The target is an acetyltransferase from Enterobacterales, or possibly one domain of it: MMKTLTPLQLTSPRLVMQPIENEDWWLFQKLYQTPEVMRFIGDIDSPAQIRNRFEQRLGHWDRYADFWLCLVIRERQTGAAVGLTGFFPDWRPYQQGEVGFIISPEYQGKGFAVESLKAVLDFAFDTCGFHRLQANVLEGNFASRKVLEKCGFKLEGCLRDSYRIGEKWHNDWLLGILADDPRGELRVD

The starting design is a 90-residue minibinder: MTLLEAAREWAKTSPAGRRLYRRFRHMRRFGGKVSASSSSSAGGTAEERRRRRLRNQANDLMADARESGEFTPEELEEARRFLEEVLRRN

Modelled complex:
Amino acid sequence: MMKTLTPLQLTSPRLVMQPIENEDWWLFQKLYQTPEVMRFIGDIDSPAQIRNRFEQRLGHWDRYADFWLCLVIRERQTGAAVGLTGFFPDWRPYQQGEVGFIISPEYQGKGFAVESLKAVLDFAFDTCGFHRLQANVLEGNFASRKVLEKCGFKLEGCLRDSYRIGEKWHNDWLLGILADDPRGELRVD
Amino acid sequence: MTLLEAAREWAKTSPAGRRLYRRFRHMRRFGGKVSASSSSSAGGTAEERRRRRLRNQANDLMADARESGEFTPEELEEARRFLEEVLRRN
């Protein structure tokens, strides 16, 4: 008998996170076409290219996948889609992965990135059994770096001219967290 | 076997392989580049979708390598053969 009836769902006090599906195209397209969102992420591609990126994240995901676990973040009380979060699994040989997240501009500053990322870390480490997760953050993206540090990530380096947006080279901050590291507290002061 | 796993193995024995592996890791970013061959659809079985993703990843990686200026013509041909072999095995 196939085990196909347990849909993946992560929860936190204010949020529910579920794998992106076809009906979430409107959110994905909106975020990837928003200059403020893409400022630290990458070039704004054509609609066809954005659609292809979206489709690559669809389908049944498990820890052996070759695509992003891309979760739509929804506020419990309103049902509002506030962003995307997740990670790219790199299971063999060392059980590592890379996290990523985008919070819609209108929902930023409410602690949603920290709250959702902690749920992703709990899932990746405690449910999936990953050993290490990393993040690449463009140098100067202090908001994202602060989110990661609040969740227990540590700065491990700065990669010079490692990413290009438009015709300008940028440095990346490389941050990492291990399964046994403390994941920080939700309190923000 | 994923493309990342195969590239990691090739990197152990080849400087071109190491550069290709590094570039592939950076391309996988949450906002990373997507293949110019965007005519794919979401249909098909799980296995068909996996093979399509692998092909798209290989095409993206080869295009990135050509644009980077980090590879000699000989290294680009070596990378092309590596990617074709990965696609053939999967």

The site combines a helical stretch of the target (Q49, N52, R53, Q56, R57), the following loop (G59, H60, D66, F67, W68), and strands bearing F88, D90, Y163 and D172. The binder sets its first helix near target D90, its second near F88 and its third near D66, while a long loop between the last two runs along the target's helical stretch. All structures and binding outcomes described here come from computation, not measurement. Each trial alters the current lead, meaning the best design so far, and substitutions always refer to the binder.

## Trial 1: G32A/N56Y

Binder G32, in the long loop, hydrogen bonds through its backbone to target R53, while binder N56 in helix 3 only grazes target N52 and Q56. G32A/N56Y is predicted to be harmful, and the starting design stays. The variant has no reliable placement on the target. The loop may need a backbone shape that glycine adopts easily, though the bulky tyrosine could also be responsible.

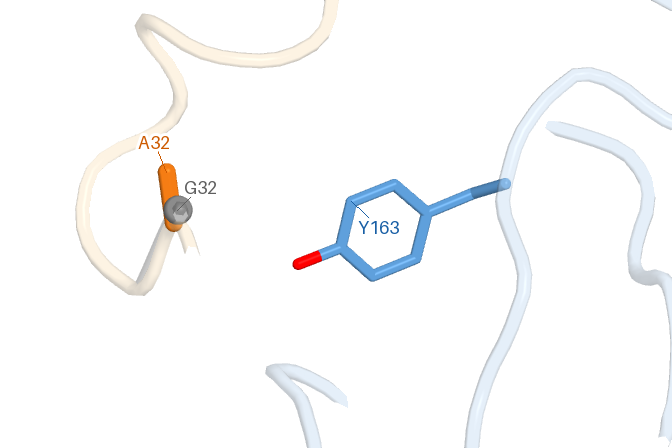
G32A near target Y163, with the old side chain in gray, the new one in orange and target residues in blue. Only one of the repeated predictions is pictured each time, with dashes for its possible hydrogen bonds; the text counts only contacts that most of the models share.

## Trial 2: F30R/G32N

Alongside G32, this changes binder F30, a loop residue whose backbone bonds to target Y32 and R57 and which nestles among target residues including R57, W68, F101 and I102. The prediction for F30R/G32N is harmful, and no convincing complex emerges. Arginine plausibly suits this partly nonpolar pocket poorly, especially beside target R57, but glycine is lost too.

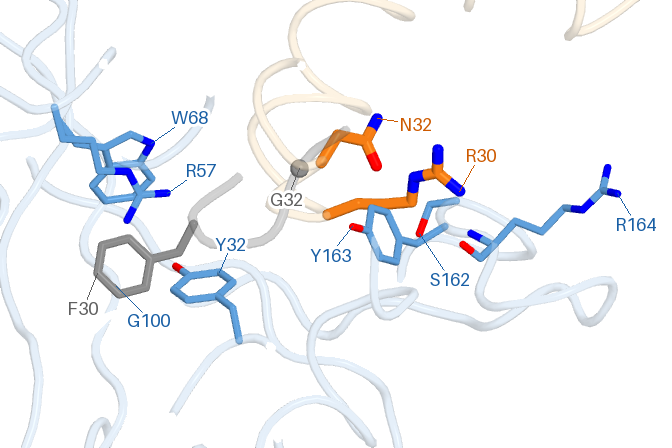
F30R/G32N overlaid on the current lead's pose, with target Y32, R57, W68 and Y163.

## Trial 3: H26Q/R28M

In binder helix 2, H26 lightly brushes target S162, Y163 and D172. Binder R28 rests on target F88 and makes a backbone hydrogen bond to target W68. H26Q/R28M is predicted to be helpful and becomes the current lead.

The new Q26 bonds to the backbone of target S162, and M28 preserves both of arginine's contacts, although binder F30 loses target C70 and L84. The gain could reflect the added hydrogen bond, a neutral side chain against the aromatic F88, or both.

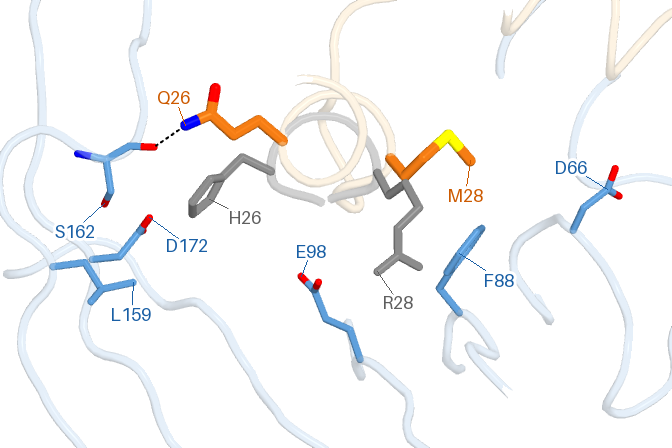
H26Q/R28M with target D66, F88, E98, L159, S162 and D172.

## Trial 4: V34R/R53M

Binder V34, in the loop, lies against target Q49 and R53, its backbone bonding to Q49. The binder's own R53, in helix 3, touches target Q56 and F67 and forms a salt bridge with D66. V34R/R53M is predicted to be very harmful, leaving no dependable binding geometry. Either change is a plausible cause: methionine cannot form the salt bridge, and the new arginine brings positive charge near target R53.

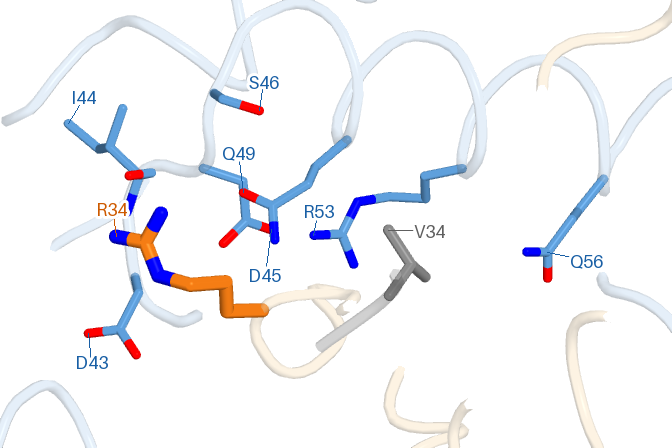
V34R overlaid on the current lead's pose, with target D43, D45, Q49 and R53.

## Trial 5: R29M/G32W

Binder R29, in the loop, lies along target N136 and Y163 and pairs with D172, while binder G32 bonds to target R53. Together, R29M/G32W is predicted to be strongly harmful. The variant cannot be placed with confidence, so its contacts are unknown. Losing a charge pair may hurt, as may forcing the largest side chain into a glycine position.

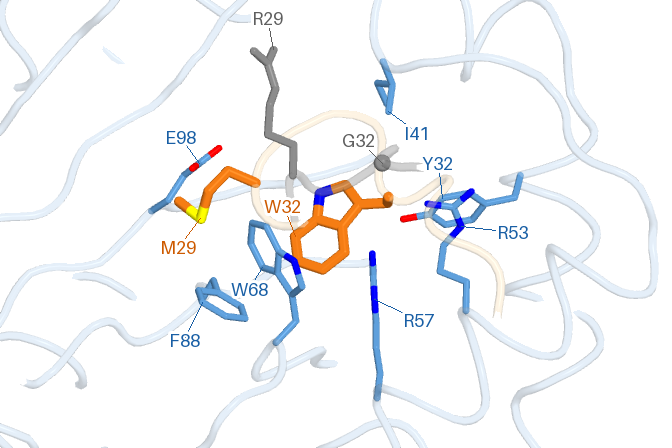
R29M/G32W overlaid on the current lead's pose, with target Y32, R53, R57 and W68.

## Trial 6: A42P/Q57Y

Binder A42, in the loop, skims target E55, and binder Q57 in helix 3 hydrogen bonds to the backbone of target D66. The predicted effect of A42P/Q57Y is helpful, so both substitutions are carried forward.

The new Y57 keeps that bond and adds packing against target Q56 and D66, suggesting that a broad ring with a polar tip suits this surface. Binder P42 makes no lasting contact, though it might help by stiffening the loop.

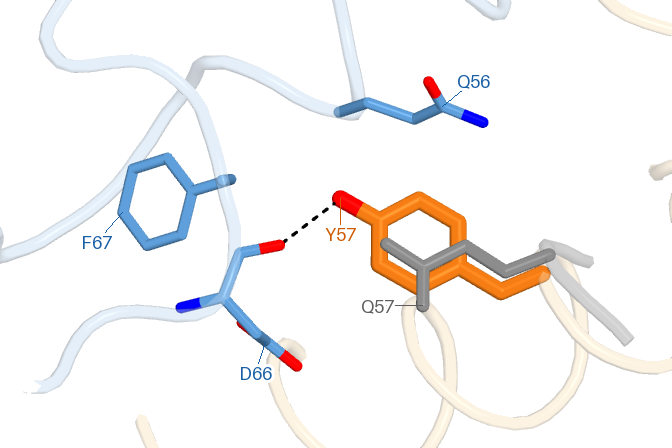
Q57Y with target Q56, D66 and F67.

## Trial 7: F30P/A46E

Binder F30 occupies the pocket formed by target R57, W68 and G100 to I102, whereas binder A46 in helix 3 has no consistent partner. F30P/A46E is predicted to be helpful and joins the current lead.

The new P30 packs only against target W68, with backbone bonds to target Y32 and R53. Binder E46 reaches target G59 and H60, bonding to the H60 backbone, and binder V34 gains target N52. Proline may favor a useful loop shape, or the glutamate's contacts may outweigh the emptier pocket.

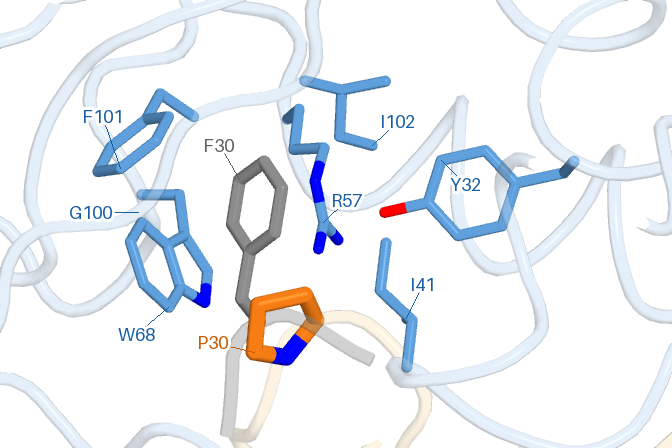
F30P with target Y32, R57, W68, G100, F101 and I102.

## Trial 8: A36S/Y57R

The loop backbone at binder A36 bonds to target N52, and binder Y57 covers target Q56 and D66. A36S/Y57R is predicted to be very harmful.

The new R57 retains the bond to the target D66 backbone and adds a salt bridge with that residue, and hydrogen bonds appear elsewhere. Binder S36, however, loses target N52 and merely brushes S46, A48 and Q49. The added polar contacts apparently cannot replace the ring's packing, the loop's bond, or both.

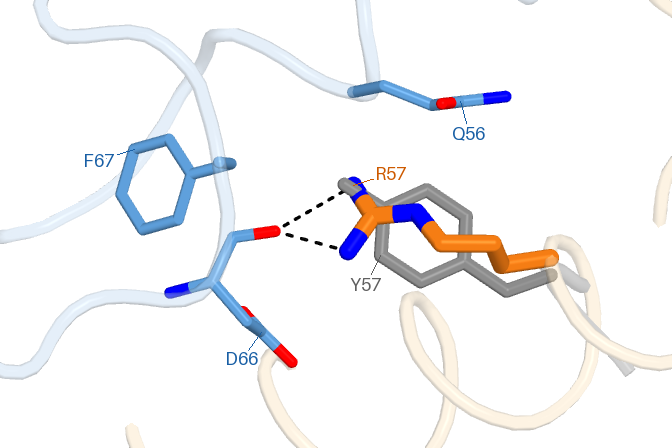
Y57R with target Q56, D66 and F67.

## Trial 9: R8H/Y57L

Binder R8 in helix 1 forms a salt bridge with target D90, bonds to the R92 backbone and touches P93. R8H/Y57L replaces it along with the tyrosine on target Q56 and D66, and the predicted result is severely harmful.

The new H8 keeps only target P93, and L57 scarcely reaches target D66. Binder R53 also loses its salt bridge, and binder V34 loses target N52. Loosening two helices at once probably explains the large effect.

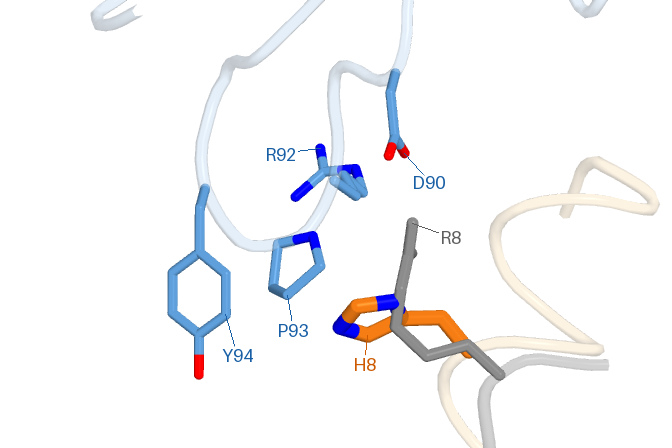
R8H with target D90, R92, P93 and Y94.

## Trial 10: R29M/R49K

Binder R29 pairs with target D172, and binder R49 in helix 3 leans on target G59. A strongly harmful effect is predicted for R29M/R49K.

The new M29 still lies against target N136 and Y163 but lacks the salt bridge, while binder K49 and E46 both lose target G59. As in trial 5, the charge at position 29 looks valuable, though neither trial changes it alone.

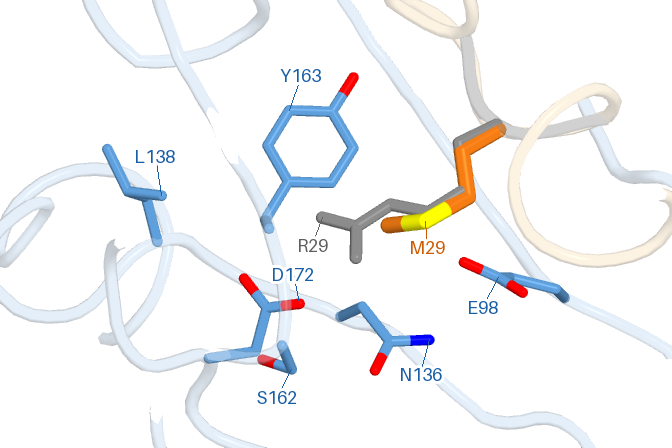
R29M with target N136, L138, Y163 and D172.

## Trial 11: P30E/R53F

Binder P30 sits on target W68, and binder R53 contacts target Q56, D66 and F67. P30E/R53F is predicted to be very harmful, with no trustworthy arrangement of the complex. Phenylalanine cannot pair with target D66, and glutamate may be as unwelcome in the partly nonpolar pocket as arginine seems in trial 2.

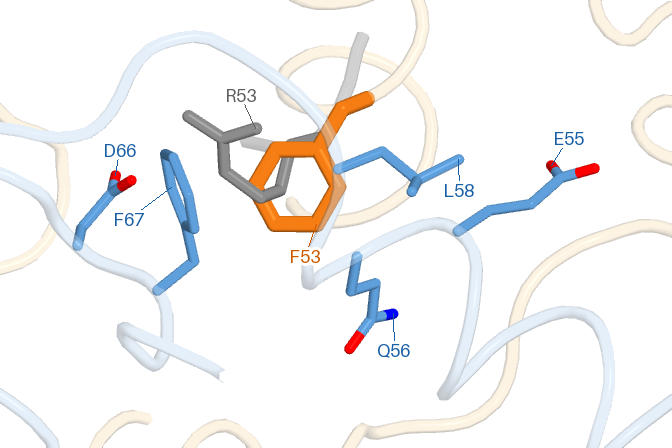
Binder R53F with target E55, Q56, L58, D66 and F67.

## Trial 12: P30F/R49K

P30F/R49K restores phenylalanine where proline meets target W68 and shortens the residue touching target G59. The pair is predicted to be harmful.

Binder F30 refills the pocket and binder K33 gains target D43, but K49 and E46 again lose target G59. A fuller pocket does not secure a better prediction here, perhaps because proline's loop shape or the contact with G59 matters more.

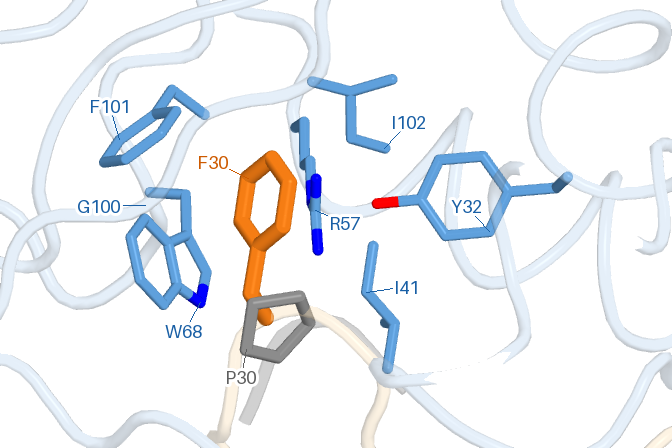
P30F with target Y32, R57, W68, G100, F101 and I102.

## Trial 13: E5W/S35T

Binder E5 in helix 1 touches target R92, and the loop backbone at binder S35 bonds to target N52. E5W/S35T is predicted to be harmful.

The new W5 spreads over target R92 and P93, but T35 loses the bond and only grazes target Q49. Threonine's branched side chain may shift the loop, showing how a conservative substitution could disturb a backbone contact, though tryptophan may contribute.

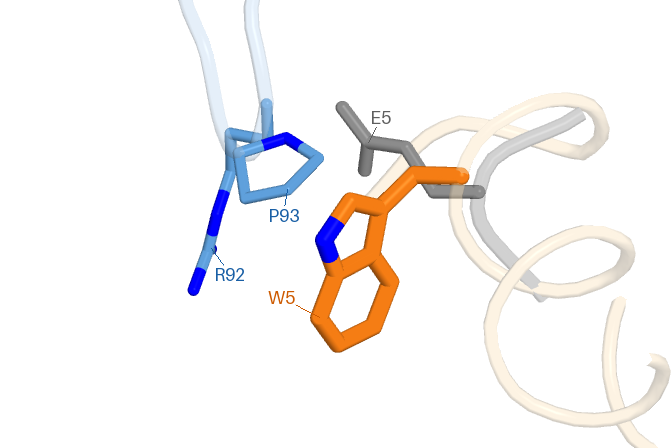
E5W with target R92 and P93.

## Trial 14: E5L/Y57M

E5L/Y57M puts nonpolar side chains where binder E5 meets target R92 and binder Y57 meets target Q56 and D66. The change is predicted to be highly harmful.

The new L5 keeps its contact, whereas M57 hardly meets target D66. Binder R53 trades its salt bridge for a bond to the target L58 backbone. The losses cluster at target D66, making tyrosine's removal the likelier cause.

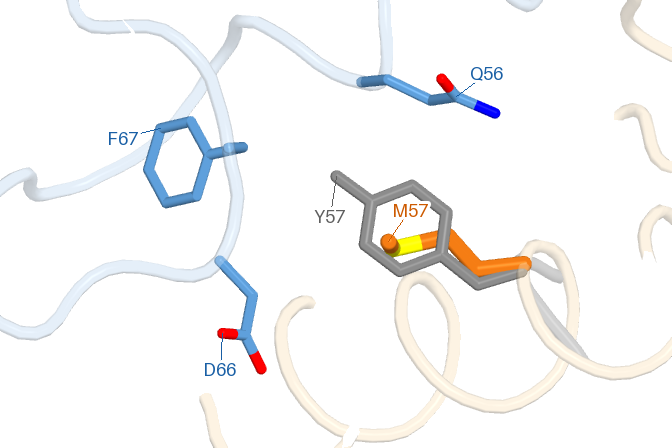
Y57M with target Q56, D66 and F67.

## Trial 15: E5K/P30L

E5K/P30L reverses the charge beside target R92 and replaces the proline resting on target W68. Its predicted effect is harmful.

The new K5 still touches target R92, and L30 keeps proline's contacts while adding target G100, so the contacts do not explain the result. Repulsion between lysine and target R92, or a more flexible loop, could be responsible.

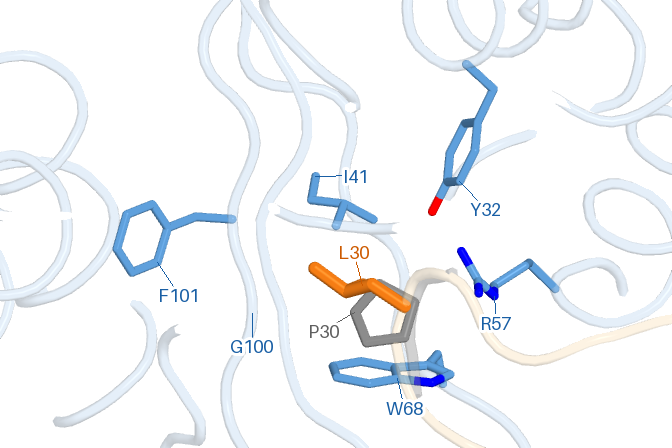
P30L with target Y32, R57, W68, G100 and F101.

## Trial 16: R25Q/Y57M

Binder R25 in helix 2 forms a salt bridge with target D90, and binder Y57 both covers target D66 and bonds to its backbone. R25Q/Y57M is predicted to be very harmful.

The new Q25 has no stable partner, and M57 touches only target Q56. Fresh hydrogen bonds from binder R53 and D60 to target L58 and Q56 seem unable to offset the losses at the target's two aspartates.

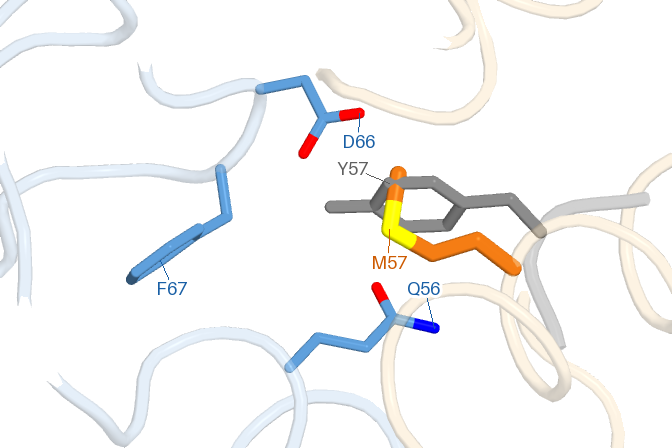
Y57M beside target Q56, D66 and F67.

## What this target wants

The best design comes from trial 7 and carries H26Q/R28M/F30P/A42P/A46E/Q57Y. It is predicted to be far better than the start, with a confidently modelled interface.

Its sequence is: MTLLEAAREWAKTSPAGRRLYRRFRQMMRPGGKVSASSSSSPGGTEEERRRRRLRNYANDLMADARESGEFTPEELEEARRFLEEVLRRN

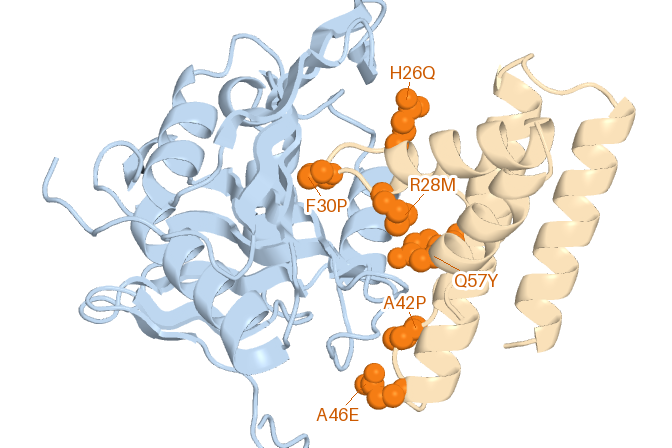
The final complex, with the target in pale blue, the binder in pale orange and side chains that differ from the start as orange spheres.

The predictions favor arginines facing the target's aspartates: binder R8 and R25 at target D90, binder R29 at target D172, and binder R53 at target D66. They also favor tyrosine at binder position 57, where it combines packing on target Q56 and D66 with a hydrogen bond. Every variant that replaces one of these residues in the final set fares far worse. Because substitutions always come in pairs, each individual preference remains an inference.

The long loop binds largely through its backbone, and the predictions favor P30, G32, V34, S35 and A36 there, with proline also retained at 42. On either side, they favor polar Q26 and E46 bonding to the target backbone at S162 and H60, and nonpolar M28 against target F88.

The predictions argue against a charge at binder position 30, anything larger than glycine at 32, bulkier residues at 34 to 36, and arginine, leucine or methionine at 57. They favor preserving the salt bridges, the tyrosine and the loop's backbone bonds over simply adding contacts.